# Designing a nanobody against the chaperone HtpG

The target, molecular chaperone HtpG from Cytophagales (possibly a single domain): MKEIFNKAINNKTYTVEVEGLSPEELPVTITMEEFMRRMKEMAATGGGGMGFYGSLPDAYKVAINGNHPAVDKVLKAATEEEKIKIAKQSFDLALLSQGLLTGKDLTAFVKRSVELL

The starting nanobody, numbered sequentially rather than by an antibody scheme: QVQLQESGGGLVQAGGSLRLSCAASGRTGDIIAVGWFRQAPGKEREFVATIPWKGGGTYYTDSVKGRFTISRDNAKNTVYLQMNSLKPDDTAVYYCAALTVTRDSSGYERYYEYWGQGTQVTVSS

Here is the predicted structure of the unmutated complex.
Amino acid sequence: MKEIFNKAINNKTYTVEVEGLSPEELPVTITMEEFMRRMKEMAATGGGGMGFYGSLPDAYKVAINGNHPAVDKVLKAATEEEKIKIAKQSFDLALLSQGLLTGKDLTAFVKRSVELL
Amino acid sequence: QVQLQESGGGLVQAGGSLRLSCAASGRTGDIIAVGWFRQAPGKEREFVATIPWKGGGTYYTDSVKGRFTISRDNAKNTVYLQMNSLKPDDTAVYYCAALTVTRDSSGYERYYEYWGQGTQVTVSS
Repeated sequence: MKEIFNKAINNKTYTVEVEGLSPEELPVTITMEEFMRRMKEMAATGGGGMGFYGSLPDAYKVAINGNHPAVDKVLKAATEEEKIKIAKQSFDLALLSQGLLTGKDLTAFVKRSVELL
Repeated sequence: QVQLQESGGGLVQAGGSLRLSCAASGRTGDIIAVGWFRQAPGKEREFVATIPWKGGGTYYTDSVKGRFTISRDNAKNTVYLQMNSLKPDDTAVYYCAALTVTRDSSGYERYYEYWGQGTQVTVSS
């Protein structure tokens, strides 16, 4: 599960963890832990001169709900290529719902959504 | 793993001072920064002050600038928050937190946070 999502995301700044939440909770959730988030916000608004904190990467956590039906589709897909495609779609959905999906990535997401119909 | 233990909280009159301590233990070599946060009843937890584990560059929320000073003693793995000119609005549970970085088996940097249990500060008018 983690390996498929790591390949689909293809971005070192995301840390993927699989969690056993209620099936009614979201399939994928993206968070930044509180201390890191506060420092990134300060660096963004502090006039750019925040030194050490301004150089920190956007270190996000990605929680995969292993009990969600959409995540189960990743496991049941016939090929690794299909698993990666479903995983990427699920991750981009999470980005979209949290206002993190923009530009070319949003356009690519829409195209993949049409193809999966 | 990093464990943090806060101490130094208590009851103090407005205008008074307190010094909080945050003692770090465990894999303290992974720590890159320590911060103080606080949570008043019925409010969200808010940032107070932070200091890098090495080097300089302290940062404070606006409401405590000039009154609070964060410092560290590397030999004791301890971070301090000197709180002067305390106001009733400073009443809260104060938490220290450590930002850490490690490398996973693939060589990627992974960031984790560890939090203390909190220490109560009450400022009477």

Every structure and binding effect described here is computed, not measured.

## 1. Ala97, Ala98 and Glu113

This variant puts tryptophan in place of Ala97, arginine in place of Ala98 and histidine in place of Glu113, all in the binder's CDR3. Ala97 rests against the target's Phe35, which Ala98 only grazes. Glu113 hydrogen-bonds to the backbone of target residues Glu34, Phe35 and Met36. Before you order it, would you expect binding to suffer?

Yes, predicted binding suffers badly, and no reliable pose emerges. Crowding around Phe35 or losing the glutamate's hydrogen bonds could each explain it.

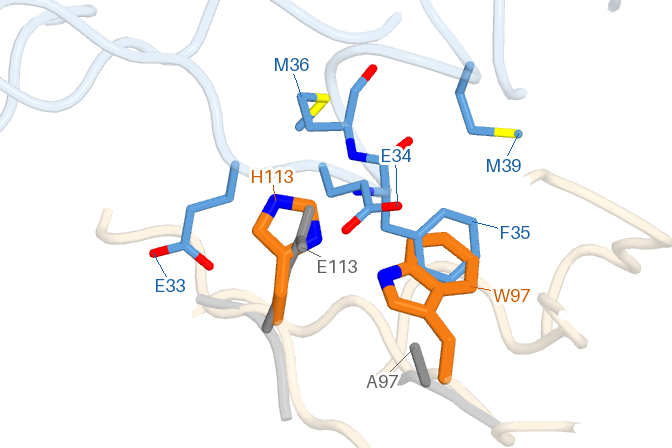
Histidine 113 and tryptophan 97 on the earlier pose near target Glu34, Phe35 and Met36, with old side chains gray, new ones orange and target residues blue. Dashes in these pictures mark polar contacts in a single prediction; some don't hold up in repeat predictions, and the text doesn't count them.

## 2. Leu99

Next comes isoleucine in place of Leu99, a CDR3 residue lying against the target's helical Phe35 and Met36. Is predicted binding lower or higher?

Higher, and the mutation is carried forward. Isoleucine keeps both partners, while the binder's Ile32 picks up target Leu56. Branching closer to the backbone may fit this hydrophobic surface better.

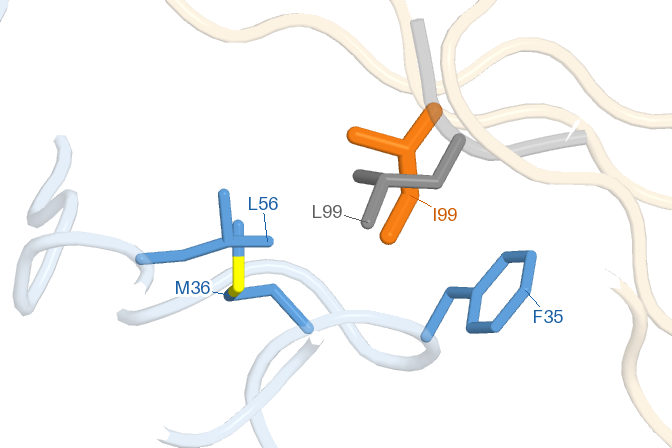
Isoleucine in place of Leu99, with target Phe35, Met36 and Leu56.

## 3. Ser106 and Tyr112

In CDR3, glycine goes in place of Ser106, which has no lasting target contact, and lysine in place of Tyr112, which leans on target Thr15. Would this variant outcompete the best design so far?

Plausibly it would: it is predicted to bind better, and both mutations stay. Gly106 makes a backbone hydrogen bond to target Lys12, while Lys112 merely brushes target Glu33. The binder's hydrogen bond to target Tyr53 also shifts from Thr50 to Gly57. Glycine's flexibility may help the loop settle, though neither mutation is tested alone.

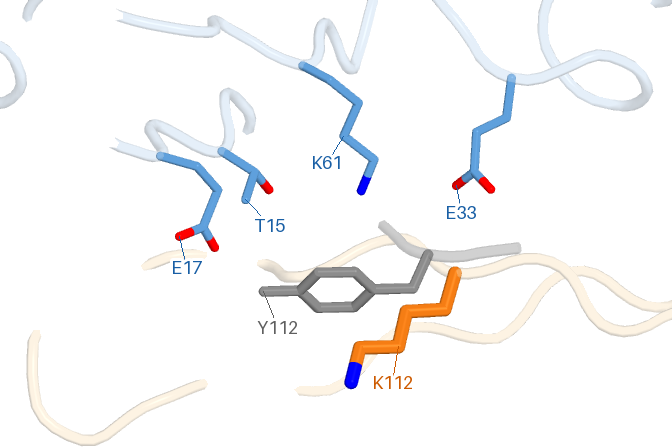
Lysine in place of Tyr112, with target Thr15, Glu17, Glu33 and Lys61.

## 4. Gly57, Gly106 and Lys112

Now try serine in place of Gly57 in CDR2, aspartate in place of Gly106 and glutamate in place of Lys112. The glycines make backbone hydrogen bonds to target Tyr53 and Lys12 respectively, and the lysine skims target Glu33. Does this hurt binding?

No, it is predicted to help, and all three are kept. Both backbone bonds survive, so neither requires glycine. Glu112 forms a salt bridge with target Lys61, despite the like charge of Glu33 nearby, and the binder's Arg110 gains one with target Glu17. These charge pairs probably contribute to the gain.

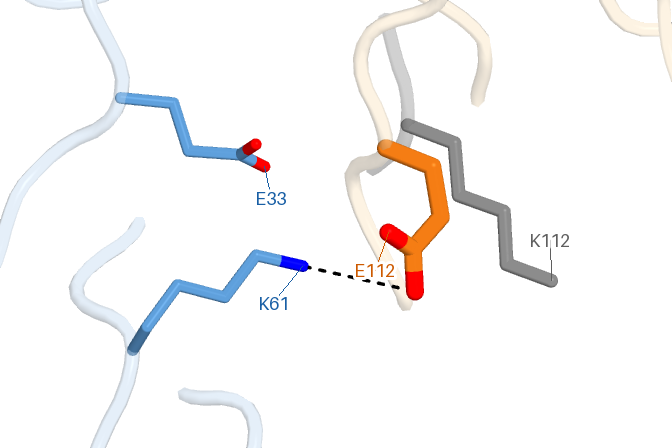
Glutamate in place of Lys112, with target Glu33 and Lys61.

## 5. Gly35 and Ala98

Take arginine in place of the binder's Gly35 in CDR1 and tryptophan in place of Ala98. Both old residues just reach the target's Phe35. Does predicted binding fall or rise?

It falls steeply, with no trustworthy pose. Their light contact may reflect tight quarters rather than an empty pocket.

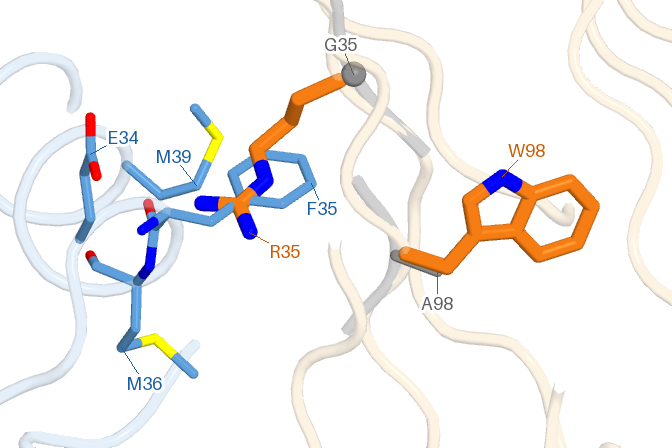
Arginine 35 and tryptophan 98 on the earlier pose, with target Glu34, Phe35, Met36 and Met39.

## 6. Gly35 and Tyr111

Here phenylalanine goes in place of Gly35, at the edge of target Phe35, and isoleucine in place of Tyr111. That CDR3 tyrosine covers target Met36, Pro57 and Ala59 and makes a backbone hydrogen bond to Lys61. Would the variant beat the best design so far?

No, it is predicted to lose by a wide margin, and its placement is uncertain. Bulk at binder position 35 is again suspect, but isoleucine may also fail to span the tyrosine's patch.

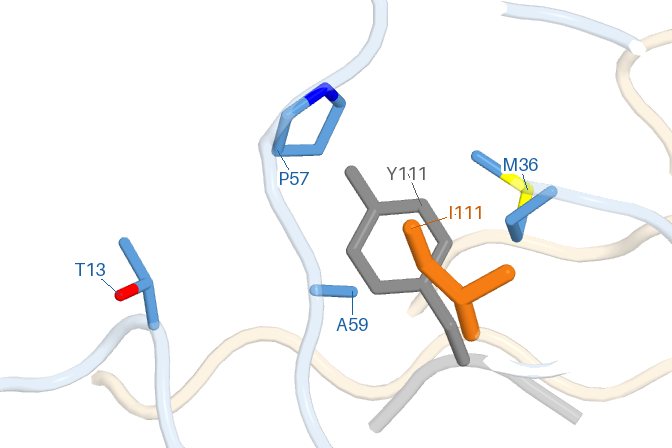
Isoleucine in place of Tyr111, with target Met36, Pro57 and Ala59.

## 7. Gly107

Consider tryptophan in place of Gly107, a CDR3 residue in glancing contact with target Lys12. Would you expect it to cost any binding?

Yes, the predicted cost is large, and no dependable pose remains. This single mutation suggests that the loop needs glycine's small size or backbone freedom here.

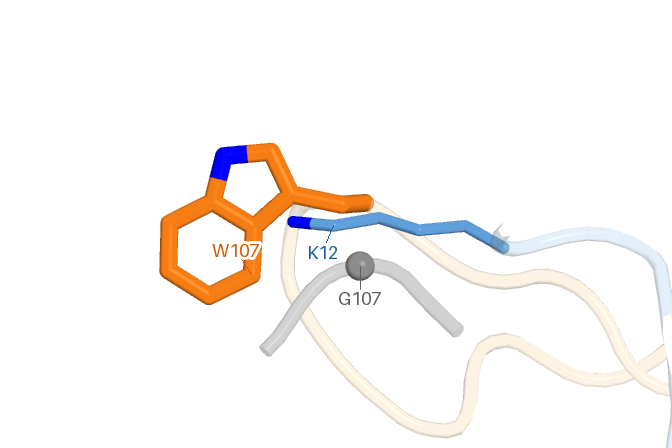
Tryptophan in place of Gly107 on the earlier pose, beside target Lys12.

## 8. Val34 and Glu113

This variant has tryptophan in place of Val34, a CDR1 residue hardly touching target Phe35, and arginine in place of Glu113, which bonds to the target backbone from Glu34 to Met36. Is predicted binding weaker or stronger?

Much weaker, without a convincing pose. Arginine might seem to suit the target's nearby Glu33, but it cannot accept hydrogen bonds from backbone amides as glutamate does. Tryptophan may also disrupt the nanobody's own core.

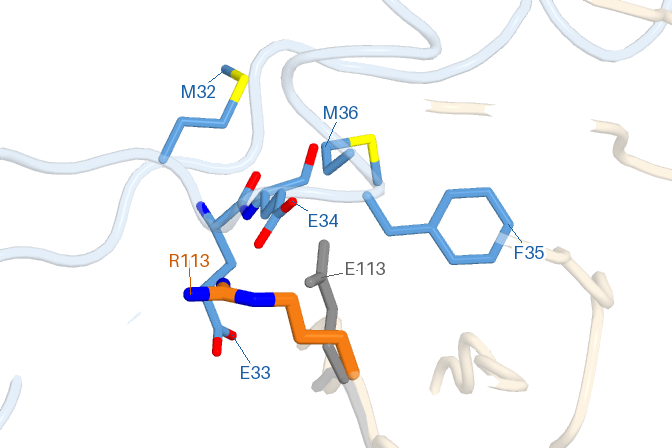
Arginine in place of Glu113 on the earlier pose, with target Glu33, Glu34, Phe35 and Met36.

## 9. Val34 and Arg110

Next is threonine in place of Val34, on the fringe of target Phe35, with leucine in place of Arg110. The arginine lies on target Thr15 and pairs with Glu17, although the target's positive Lys2 and Lys61 are close. Would this variant outcompete the best design so far?

No, it is predicted to fall far behind, with no credible pose. Leucine cannot make the salt bridge, a likely cost, though a polar residue at position 34 may share the blame.

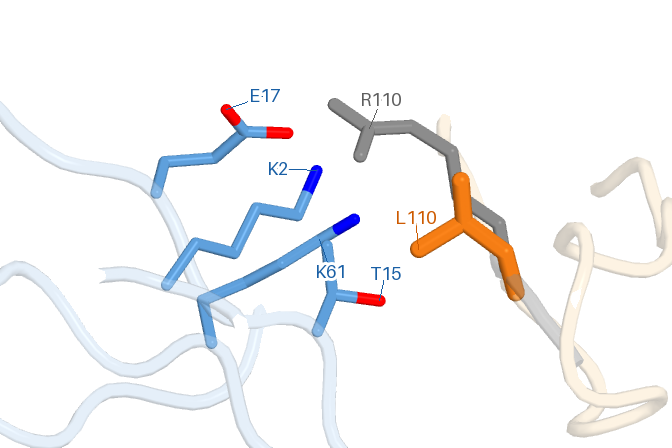
Leucine in place of Arg110 on the earlier pose, with target Lys2, Thr15, Glu17 and Lys61.

## 10. Gly55 and Ser57

In CDR2, put aspartate in place of Gly55, which has no regular target partner, and glycine in place of Ser57, whose backbone bonds to target Tyr53. Does binding suffer?

No, the predicted effect is essentially neutral, and the mutations are not kept. Asp55 only grazes target Phe52, and Gly57 preserves the backbone bond, so the serine side chain probably matters little.

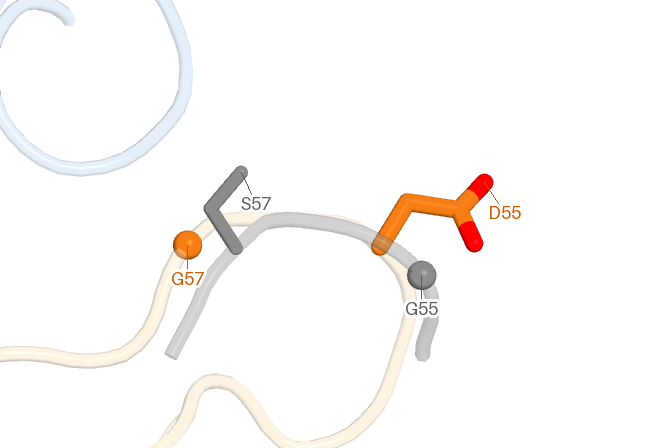
Glycine in place of Ser57 and aspartate in place of Gly55, with no target residue near enough to draw.

## 11. Thr50, Pro52 and Ala97

Try valine in place of Thr50, tryptophan in place of Pro52 and tyrosine in place of Ala97. In CDR2, Thr50 meets target Phe35, Met39 and Tyr53, and Pro52 meets Phe52 and Tyr53. Ala97 sits against Phe35. Is the expected binding lower or higher?

Far lower, and the pose is unresolved. Two added aromatic side chains probably overfill a face already packed against the target's own rings. Valine's part cannot be separated out.

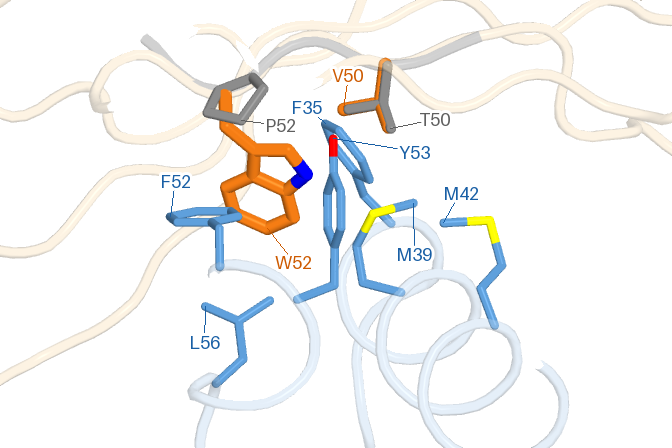
Tryptophan 52 and valine 50 on the earlier pose, with target Phe35, Met39, Phe52 and Tyr53.

## 12. Ala33, Thr58 and Arg110

Now methionine goes in place of Ala33, phenylalanine in place of Thr58 and leucine in place of Arg110. Ala33 in CDR1 touches target Phe52, Thr58 in CDR2 skims Tyr53, and Arg110 pairs with Glu17. Would this variant win against the best design so far?

No, it is predicted to lose heavily, with no reliable pose. It shares Leu110 with variant 9, which points toward the missing arginine without clearing the two bulkier residues.

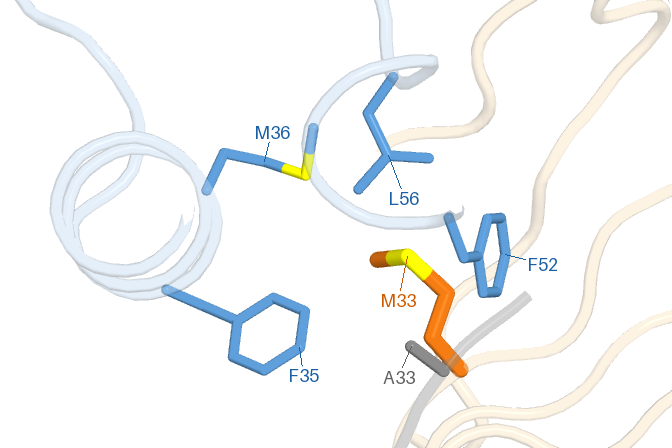
Methionine in place of Ala33, with target Phe35, Met36, Phe52 and Leu56.

## 13. Ile32 and Tyr108

Take lysine in place of Ile32, which contacts target Phe52 from CDR1, and leucine in place of Tyr108, which lies against target Asn6 and Lys12 from CDR3. Would you expect these to hurt binding?

Yes, predicted binding drops sharply, though a pose still forms. Lys32 meets target Phe52 and Leu56, while Leu108 keeps Lys12 but loses Asn6. The binder's Ser57 loses its bond to target Tyr53, and its Glu44 gains a salt bridge with target Arg38. A charge against hydrophobic residues and the lost ring are plausible costs, but the contacts do not fully explain so large a drop.

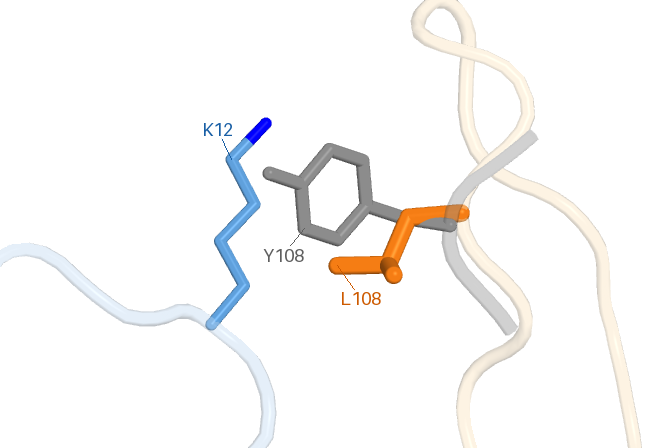
Leucine in place of Tyr108 beside target Lys12, with the old binder laid onto the new pose.

## 14. Ile99

This variant has valine in place of Ile99, which rests on target Phe35 and Met36. Does predicted binding go down or up?

Neither; it is essentially the same, and isoleucine stays. Valine keeps Phe35 and trades Met36 for Met39. It shares isoleucine's branching near the backbone, which may matter more than length.

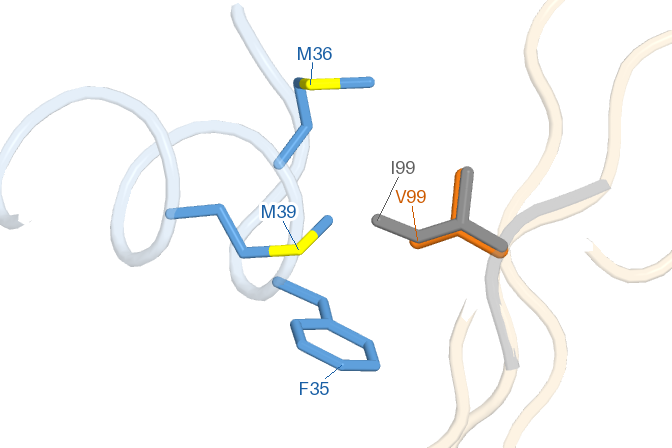
Valine in place of Ile99, with target Phe35, Met36 and Met39.

## 15. Ile99 and Arg110

Put leucine in place of Ile99, against target Phe35 and Met36, and methionine in place of Arg110, the partner of target Glu17. Would this variant outcompete the best design so far?

No, it is predicted to bind far worse, and no firm pose is found. Leucine probably undoes an earlier gain, but the starting design held a pose with it. That makes the arginine's loss the stronger suspect, since methionine offers length without charge.

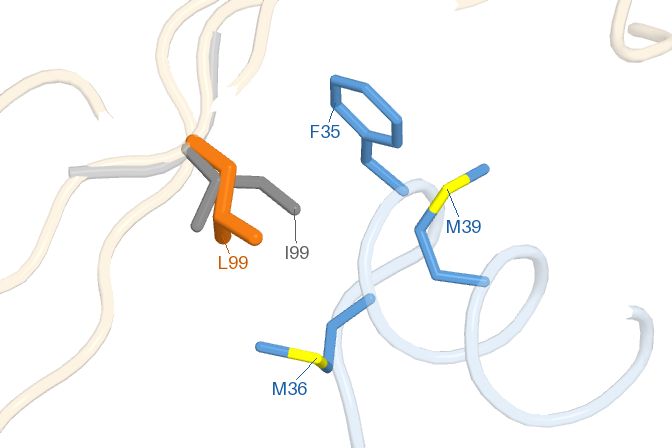
Leucine in place of Ile99 on the earlier pose, with target Phe35, Met36 and Met39.

## What the predictions favor

The best design overall is variant 4, carrying Ser57, Ile99, Asp106 and Glu112. It has a confidently modelled interface and is predicted to bind far better than the starting nanobody.

Its sequence: QVQLQESGGGLVQAGGSLRLSCAASGRTGDIIAVGWFRQAPGKEREFVATIPWKGGSTYYTDSVKGRFTISRDNAKNTVYLQMNSLKPDDTAVYYCAAITVTRDSDGYERYEEYWGQGTQVTVSS

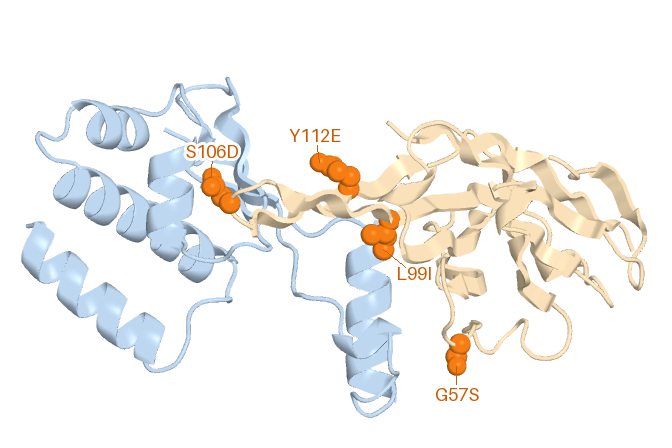
The final complex, with the target pale blue, the binder pale orange and side chains that differ from the start as orange spheres.

The predictions favor a close hydrophobic fit around the target's Phe35, Met36, Met39, Phe52 and Tyr53. The binder supplies it with compact Ala33, Thr50, Pro52 and Ala97, isoleucine or valine at 99, and Ile32, backed by the rings of Phe37, Phe47, Tyr59 and Tyr111.

Around that core, they favor matched polar partners. The binder's Glu113 bonds to the target backbone at residues 34 to 36, and its Arg45, Arg110 and Glu112 pair with target Glu34, Glu17 and Lys61 respectively. Beside the target's Lys12, they favor keeping Gly107 and Tyr108.

Avoid adding bulk at binder positions 35, 97, 98 and 107, or replacing Arg110 or Glu113. Every variant that does so is predicted to be far worse, although only the mutation at 107 is tested alone.